Design review: an antibody Fv against a Clostridioides phage-type transcriptional regulator

A tyrosine on a helix, with two lysines and a cysteine close by, marks the site this Fv addresses on a phage-type transcriptional regulator from Clostridioides.

Target sequence: MFKNNLKYYRKCKGMTQIQLARKAGITNDYISQIERGIKNPGLLMAKKISSILEQNIEEVFFIQS

Starting design: VH: QVQLVQSGAEVKKPGASVKVSCKASGYTFTKYFIHWVRQAPGQGLEWMGYIYPGNGLTKYNEKFKGKATMTSDTSASTAYMELSSLRSDDTAVYYCARNLRPSFSLAYWGQGTTVTVSS VL: DIVMTQSPSTLSASVGDRVTITCKASQSVGKELAWYQQKPGKAPKLLISDASTLQSGVPSRFSGSGSGTEFTLTISSLQPDDFATYFCQQYFIEPYTFGQGTKLEIK

In silico complex, binder last:
Amino acid sequence: MFKNNLKYYRKCKGMTQIQLARKAGITNDYISQIERGIKNPGLLMAKKISSILEQNIEEVFFIQS
Amino acid sequence: QVQLVQSGAEVKKPGASVKVSCKASGYTFTKYFIHWVRQAPGQGLEWMGYIYPGNGLTKYNEKFKGKATMTSDTSASTAYMELSSLRSDDTAVYYCARNLRPSFSLAYWGQGTTVTVSS
Amino acid sequence: DIVMTQSPSTLSASVGDRVTITCKASQSVGKELAWYQQKPGKAPKLLISDASTLQSGVPSRFSGSGSGTEFTLTISSLQPDDFATYFCQQYFIEPYTFGQGTKLEIK
């Protein structure tokens, strides 16, 4: 399981999972799986999501718990 | 050390307003949410909402929309909650609290501010 | 709103007892559940985050378990310092509702 700050930074933007999924061009279910640490996005998708959230990729996906 | 220090107790008459402050220290104020939680005498805890000081985003429990207004002053590292049109049933202890990250569990709490509304 | 129901409302136990408090959610909250301890006149203290993660400085006799709709807080060997009221809280979806509380009385 991968720990990340995706839900955190999504909430900082006031976005729903559906809204973020639409902007990223992926399913709502995939966003949910990333937030729960079940799946880890590839580098290009991680960069896209981080750009949408206006955060550095390291802040969103590469954290120490 | 993460610390949240709230303003002192307030006694108000019905119809007045009160503004409770919550001064944060020991962390980057703009990087965490500040939540407000109320506890009426002898009652449980009620989540009122949160503010993200980094951009001013707020989310309110519908029960407190129109009653509570949450703001922040990033230069003072201070969050505020204003209660308007006070009634006797607004008598409670009001807490500010900071979440963890990435969890929204509330790890750090202010000492509470007692607001008493009496005729 | 997700209703969080705790049981029992009041619990009396002796020092050394194993104590279990249950929290039931009206719909699934995954593992996004916290447990707090509150003593009279004081702010709540976070014990457990994410259903089972023990917070720093919290004695190891406290443990949490569960997911979905049913959660438990367990104190393996009750100490005098554990006299308090305990609250669960879900943070799956706003409003982040609390349970009504369980008052633990030590006899």
């Amino acid at each position: 399981m991968f720990k990340n700050n995706l839900k955190y930074y999504r909430k900082c933007k006031g976005m729903t999972q559906i809204q973020l999924a639409r902007k990223a061009g992926i399913t709502n279910d995939y966003i949910s799986q990333i937030e729960r640490g079940i799946k880890n996005p590839g580098l290009l998708m991680a960069k896209k999501i981080s750009s949408i959230l206006e955060q550095n990729i390291e802040e969103v996906f590469f954290i120490q718990s | 050390q993460v610390q949240l220090v709230q303003s002192g107790a307030e006694v108000k008459k019905p119809g007045a307003s009160v503004k409770v402050s919550c001064k944060a220290s020991g962390y980057t104020f703009t990087k965490y949410f500040i939540h407000w939680v109320r506890q009426a005498p002898g009652q449980g805890l009620e989540w009122m909402g949160y503010i993200y000081p980094g951009n001013g985003l707020t989310k309110y429990n519908e029960k407190f929309k129109g009653k509570a207004t949450m703001t922040s002053d990033t230069s003072a590292s201070t969050a505020y909650m204003e209660l308007s049109s006070l009634r006797s049933d607004d008598t409670a202890v009001y807490y500010c609290a900071r979440n963890l990250r990435p969890s929204f569990s509330l790890a750090y709490w202010g000492q509470g501010t007692t607001v008493t509304v009496s005729s | 709103d997700i209703v969080m129901t705790q049981s029992p409302s009041t619990l009396s136990a002796s020092v050394g007892d194993r104590v279990t408090i249950t929290c039931k959610a009206s719909q699934s909250v995954g593992k996004e559940l916290a447990w707090y301890q509150q003593k009279p006149g004081k702010a709540p203290k976070l014990l457990i985050s994410d259903a089972s993660t023990l917070q720093s400085g919290v004695p190891s006799r406290f443990s949490g378990s569960g997911s979905g709709t049913e959660f438990t807080l367990t104190i393996s060997s009750l100490q005098p310092d554990d006299f308090a009221t305990y609250f669960c809280q879900q943070y799956f979806i706003e409003p982040y509702t609390f349970g009504q509380g369980t008052k633990l009385e030590i006899k």

All structures here are predicted, and each effect on binding is a computed judgement of the modelled interface rather than a measurement. Binder residues are labelled VH or VL and numbered sequentially along each chain; residues without a chain label belong to the target.

In the starting model, that tyrosine, Tyr8, lies against VH Phe33, VH Arg101 and VH Phe104. The heavy chain's CDR-H2 loop covers Cys12 and Gly14, while VL Glu32 and VL Glu94 form salt bridges with Lys7 and Lys11, respectively. Each round mutates the current lead, the best design so far, and is judged against it.

Round 1. VH Phe33Ile gives a predicted loss and is dropped. In CDR-H1, the phenylalanine ring spans target Tyr8, Lys11 and Cys12. Isoleucine still meets Tyr8 and Cys12, and its backbone hydrogen-bonds to Tyr8, but it no longer reaches Lys11. A smaller, branched side chain probably covers this helix face less well, and a new salt bridge from VH Arg101 to Glu59 does not make up the difference.

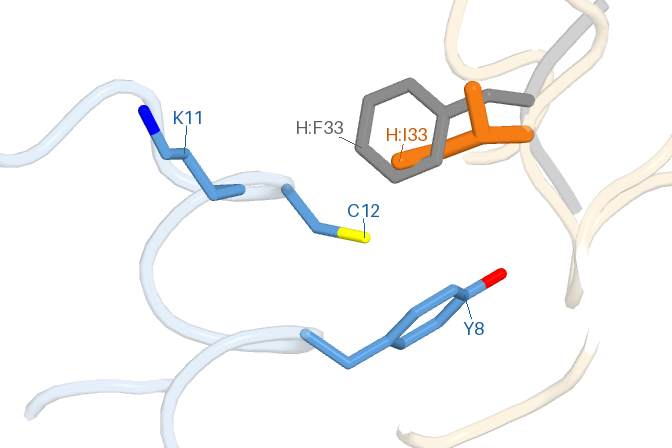
VH Phe33Ile beside target Tyr8, Lys11 and Cys12, with the old side chain in gray, the new one in orange and target residues in blue. Throughout, dashed lines are the polar contacts of just the one model drawn; the description keeps to bonds found in a majority of the models.

Round 2. VH Arg101Asp/Ala107Leu leaves predicted binding about the same, so the starting design stays. The CDR-H3 arginine rests against Asn5 and Tyr8 and hydrogen-bonds to Tyr9, whereas aspartate only grazes the two tyrosines. VH position 107 makes no lasting target contact in either form. VH Pro102 picks up packing against Tyr8, which may offset what the arginine gives up.

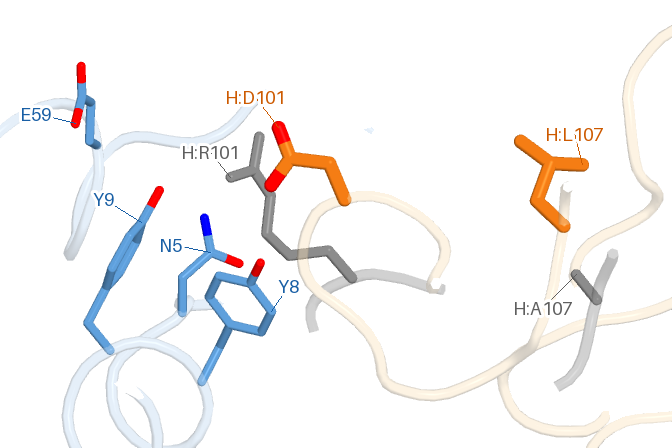
VH Arg101Asp/Ala107Leu with target Asn5, Tyr8, Tyr9 and Glu59.

Round 3. With VH Phe104Arg the prediction is essentially unchanged, and the mutation is not kept. Phenylalanine lies against Tyr8 and Lys11; arginine lies against Tyr8 and Lys7, bringing its positive charge near that of the lysine. VH Arg101 also loses its packing with Asn5. The long arginine side chain may replace enough of the ring's surface to make the like charges tolerable.

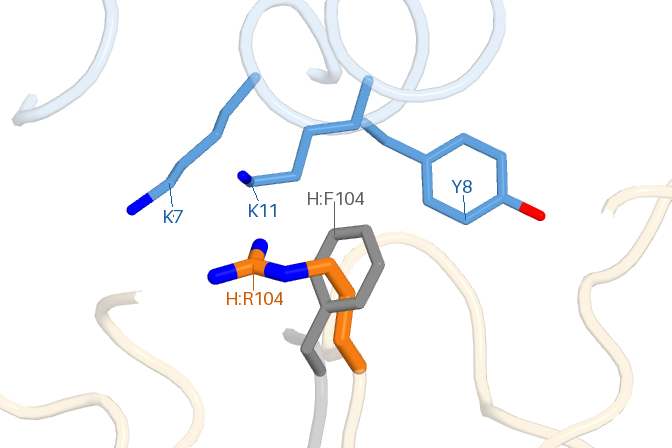
VH Phe104Arg next to target Lys7, Tyr8 and Lys11.

Round 4. VL Glu94Trp brings a large predicted loss and is discarded. The CDR-L3 glutamate forms a salt bridge with Lys11, which tryptophan cannot do. The variant has no reliably placed complex, so its contacts cannot be read. The missing charge, the added bulk or both could be responsible.

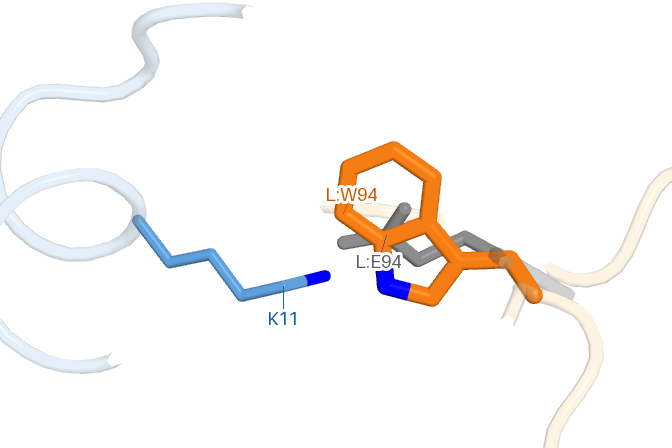
VL Glu94Trp and target Lys11.

Round 5. VL Tyr91Lys produces neither a predicted gain nor a loss, and the current lead stands. Both side chains sit at the very edge of contact with Lys7. Elsewhere, VH Arg101 gives up its packing against Asn5 and its hydrogen bond to Tyr9 at no evident cost, which suggests that these contacts contribute little.

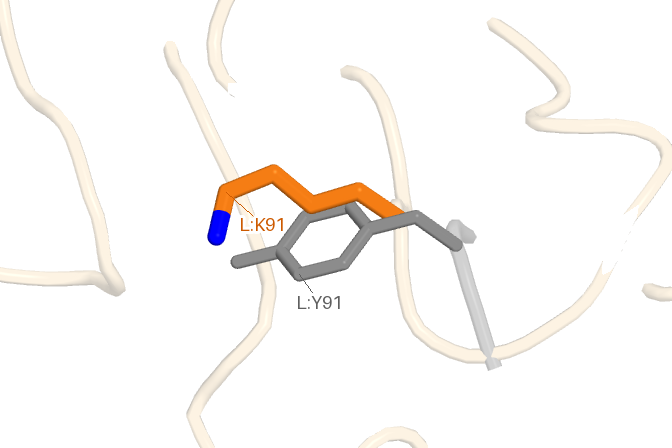
VL Tyr91Lys, with no target residue near enough to be drawn.

Round 6. For VH Phe33Leu/Tyr52Trp the result is a large predicted loss, and neither mutation is kept. In the current lead both rings touch Cys12, and VH Phe33 also covers Tyr8 and Lys11. The variant cannot be positioned on the target with confidence. Reshaping two neighbours of the same cysteine may spoil the fit, but this round alone cannot divide the blame.

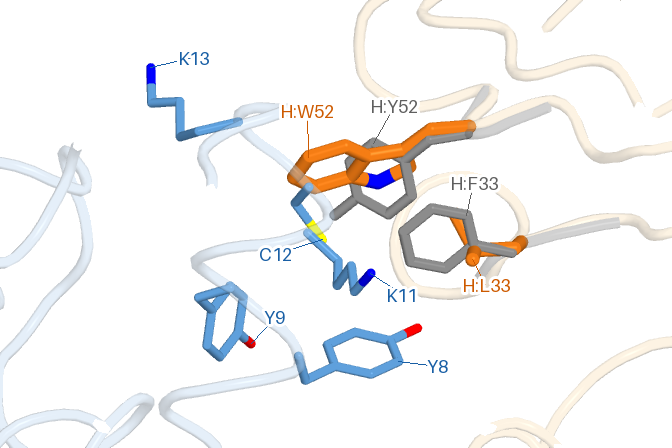
VH Phe33Leu/Tyr52Trp, laid onto the earlier design's pose, with target Tyr8, Tyr9, Lys11, Cys12 and Lys13.

Round 7. VH Leu57Phe makes no appreciable difference to predicted binding and is set aside. The CDR-H2 leucine touches Cys12 and Gly14, while phenylalanine touches only Gly14. In CDR-H3, VH Arg101 trades its Asn5 contact for a salt bridge with Glu59, and VH Pro102 settles against Tyr8. A larger side chain appears to offer nothing extra beside this target loop.

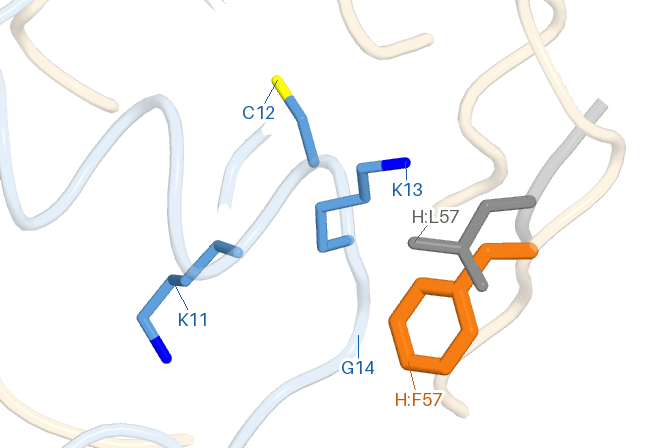
VH Leu57Phe alongside target Lys11, Cys12, Lys13 and Gly14.

Round 8. VH Phe33Tyr comes out as a predicted loss, so phenylalanine stays. Tyrosine preserves the packing against Tyr8, Lys11 and Cys12 and adds hydrogen bonds to the backbone of Tyr8 and Cys12. VH Tyr32 and VH Tyr52 gain contacts with Tyr8, and VH Arg101 pairs with Glu59. These contacts do not explain the loss. One possibility is that burying the hydroxyl costs more than its hydrogen bonds return.

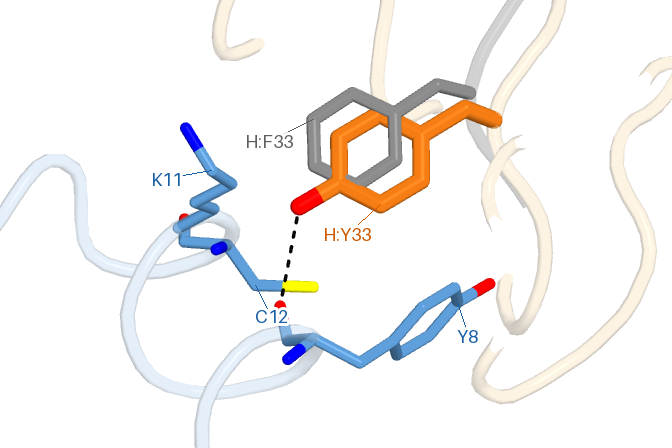
VH Phe33Tyr with target Tyr8, Lys11 and Cys12.

Round 9. VL Phe92His yields a predicted gain and becomes the current lead. The CDR-L3 phenylalanine hardly reaches Lys7, whereas the histidine residue hydrogen-bonds to it through its own backbone. VH Arg101 loses its packing against Asn5. Because the new bond comes from the main chain, the smaller, more polar side chain may help indirectly, by letting the loop settle near the lysine.

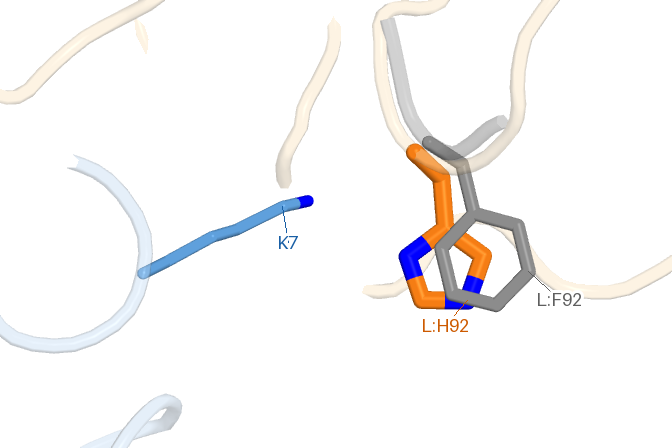
VL Phe92His beside target Lys7.

Round 10. VH Phe33Leu, this time alone, causes a large predicted loss and is rejected. Like isoleucine, leucine keeps Tyr8 and Cys12 and makes a backbone hydrogen bond to Tyr8, but lets go of Lys11. Renewed packing of VH Leu57 with Cys12 and VH Arg101 with Asn5 does not rescue it. Hydrophobicity alone seems insufficient here, and this mutation could account for much of the loss in round 6.

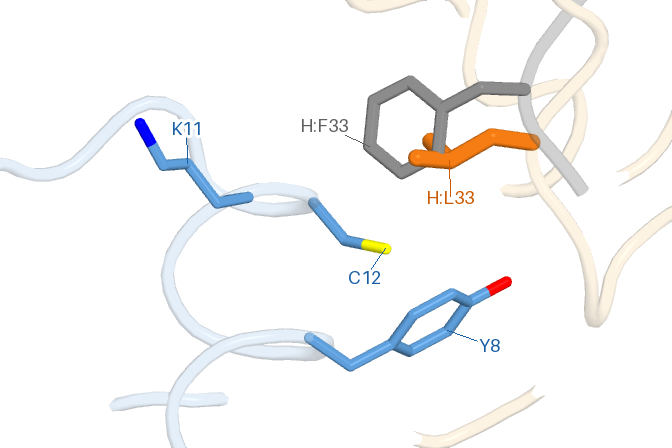
VH Phe33Leu against target Tyr8, Lys11 and Cys12.

Round 11. VH Leu57Val/Ser105Ala delivers a predicted gain, and both mutations join the current lead. Leucine by now touches only Gly14, and valine does the same. Neither serine nor alanine at VH position 105 holds a steady contact with the target. The contacts therefore leave the gain unexplained, and neither mutation can be credited separately.

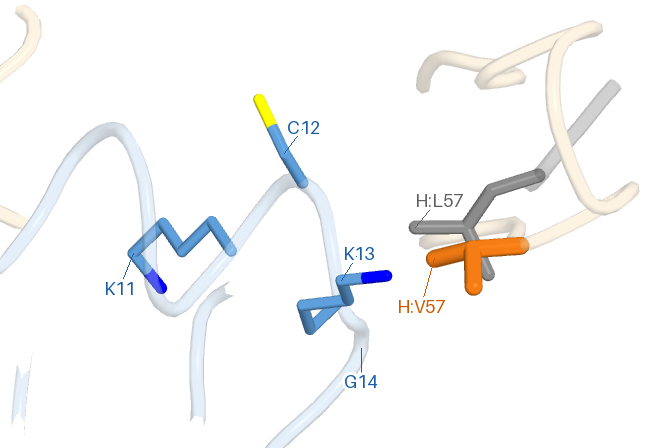
VH Leu57Val near target Lys11, Cys12, Lys13 and Gly14.

Round 12. VH Phe33Leu/Pro102Val ends in a large predicted loss and goes no further. Leucine retains only Cys12, while valine keeps the proline's contacts with Asn5 and Tyr8 and adds Tyr9. The surroundings shift too: VH Asn55 loses its hydrogen bond to the Cys12 backbone, VH Val57 leaves Gly14, and VH Arg101 leaves Tyr8. New contacts from VH Tyr50 to the Lys11 backbone and from the light chain to Lys7 do not compensate. Given round 10, leucine is the likelier cause.

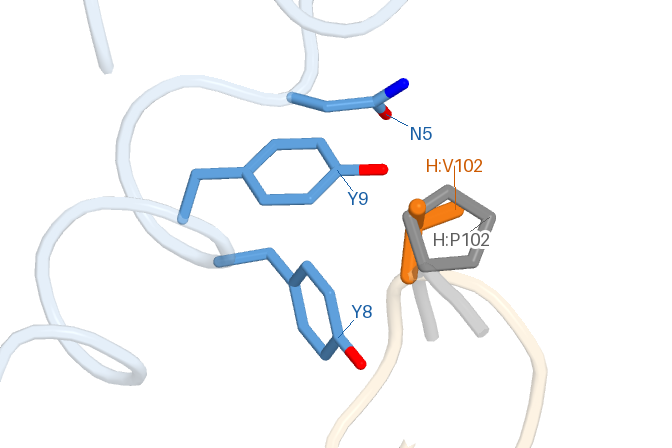
VH Pro102Val with target Asn5, Tyr8 and Tyr9.

Round 13. VH Val57Tyr/Arg101Lys registers a predicted loss, leaving the current lead in place. Tyrosine meets Gly14 as valine does, and lysine keeps the arginine's packing against Tyr8 while adding Asn5. Nothing in these contacts accounts for the result. Replacing valine may undo part of round 11, but the two mutations are not tested apart.

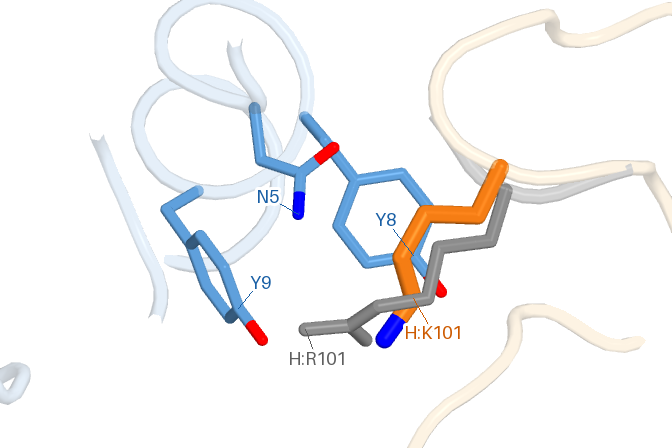
VH Arg101Lys, with the old binder laid onto the new pose, near target Asn5, Tyr8 and Tyr9.

Round 14. After VL His92Ser, predicted binding holds level, and histidine is retained. Serine makes the same backbone hydrogen bond to Lys7, and VH Arg101 gains a salt bridge with Glu59. This supports the inference from round 9 that the main-chain contact matters more than the histidine ring itself.

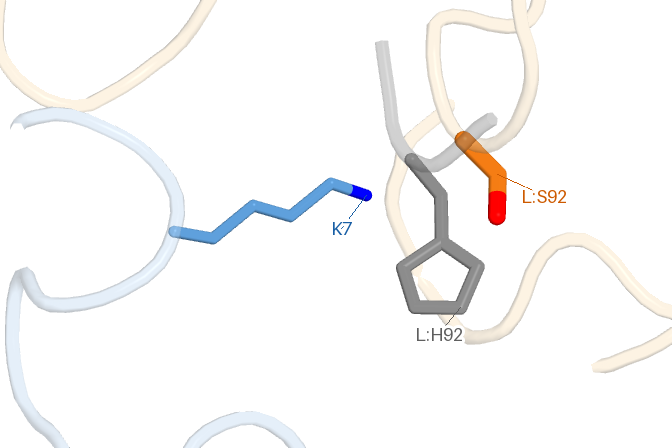
VL His92Ser beside target Lys7.

Round 15. VH Phe33Leu/VL Tyr96His shows a predicted loss and is not carried forward. Leucine again holds Tyr8 and Cys12 without Lys11, and histidine gives up the tyrosine's faint contact with that same lysine. VH Val57 moves from Gly14 to Lys13, and VH Arg101 pairs with Glu59. The loss is milder than in round 10, but the current lead has changed since then, so the difference cannot be assigned to VL His96.

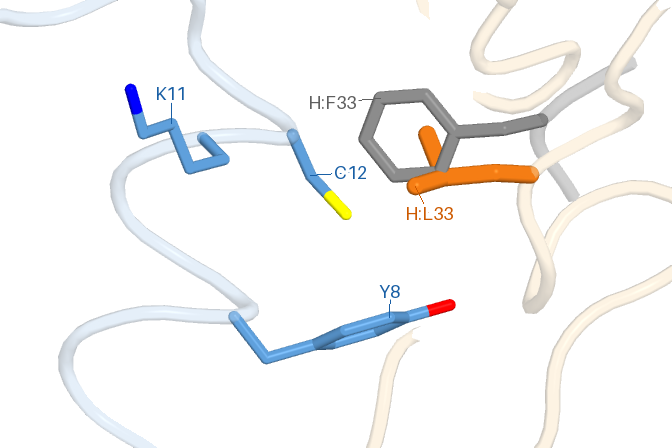
VH Phe33Leu with target Tyr8, Lys11 and Cys12.

Round 16. VH Tyr52Phe is neutral in the prediction, so tyrosine remains. Either ring rests against Cys12, and no other contact changes. The hydroxyl appears dispensable, with the ring supplying the packing at this CDR-H2 position.

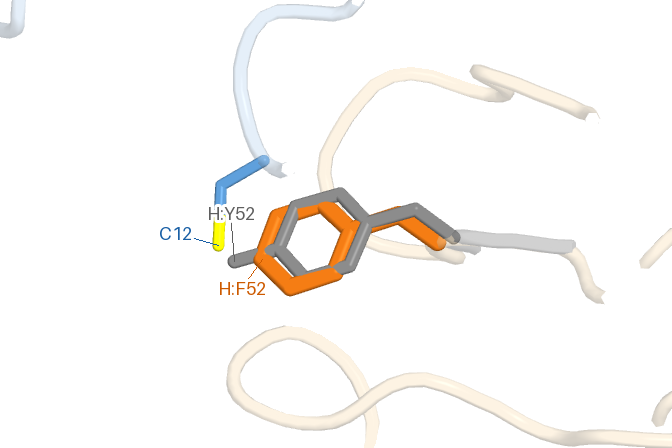
VH Tyr52Phe next to target Cys12.

Round 17. VH Asn99Asp earns a predicted gain and enters the current lead. The CDR-H3 asparagine already hydrogen-bonds to Tyr8; aspartate keeps that bond and also packs against the tyrosine. VH Arg101 adds a hydrogen bond to Gln55. A carboxylate is about the size of an amide but is a stronger hydrogen-bond acceptor, which plausibly suits a tyrosine partner.

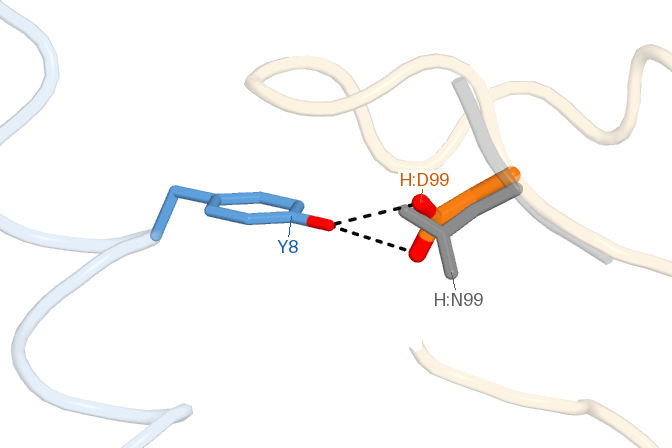
VH Asn99Asp and target Tyr8.

Round 18. VH Ser103Met/VL Glu32Gln amounts to no clear predicted change and is not adopted. Methionine, like serine, only brushes Tyr8. In CDR-L1, glutamine replaces the salt bridge to Lys7 with a hydrogen bond, while VL Asp50 gains a salt bridge with Lys3. A neutral polar partner may be enough for Lys7, although the new charge pair could be masking a cost.

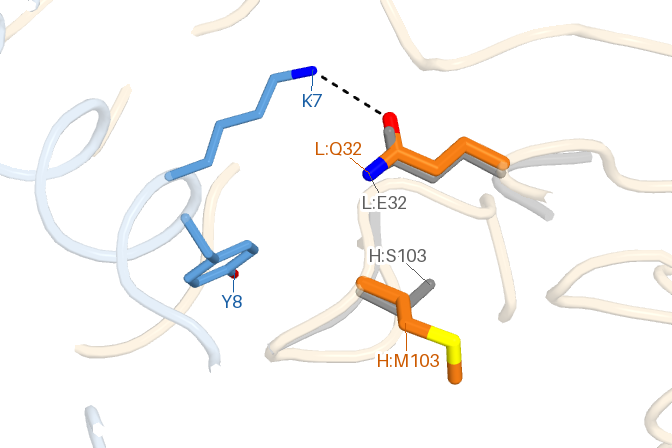
VH Ser103Met/VL Glu32Gln with target Lys7 and Tyr8.

The best design overall is the one from round 17, which carries VH Leu57Val/Asn99Asp/Ser105Ala and VL Phe92His. It shows a large predicted gain over the start, and its interface is modelled with confidence.

Final design: VH: QVQLVQSGAEVKKPGASVKVSCKASGYTFTKYFIHWVRQAPGQGLEWMGYIYPGNGVTKYNEKFKGKATMTSDTSASTAYMELSSLRSDDTAVYYCARDLRPSFALAYWGQGTTVTVSS VL: DIVMTQSPSTLSASVGDRVTITCKASQSVGKELAWYQQKPGKAPKLLISDASTLQSGVPSRFSGSGSGTEFTLTISSLQPDDFATYFCQQYHIEPYTFGQGTKLEIK

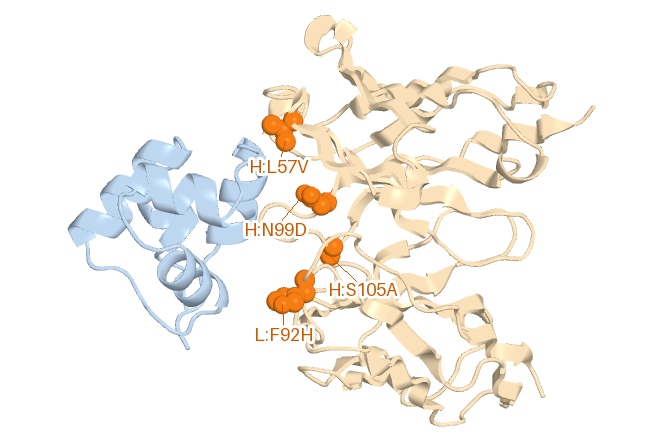
The whole final complex, with the target in pale blue, the binder in pale orange and side chains that differ from the start as orange spheres.

The predictions favor a binder that covers the helix face of Tyr8, Lys11 and Cys12 with a phenylalanine at VH position 33. Around Tyr8, they prefer aspartate to asparagine as the hydrogen-bond partner at VH position 99, with VH Arg101, VH Pro102 and VH Phe104 supplying further packing. VH positions 101 and 104 each tolerate a very different side chain in one variant, and the salt bridge from VH Arg101 to Glu59 never appears as a new contact in a round with a predicted gain.

For the target lysines, the predictions favor VL Glu94 opposite Lys11, glutamate or perhaps glutamine at VL position 32 opposite Lys7, and histidine or serine at VL position 92, where the backbone can bond to Lys7. At Cys12, either tyrosine or phenylalanine serves at VH position 52, beside the hydrogen bond from VH Asn55. VH Val57, next to Gly14, is best kept together with VH Ala105, since their predicted gain is seen only as a pair.

The changes to avoid are leucine, isoleucine or tyrosine at VH position 33 and tryptophan in place of VL Glu94. The predictions also disfavor VH Val57Tyr/Arg101Lys as a combination.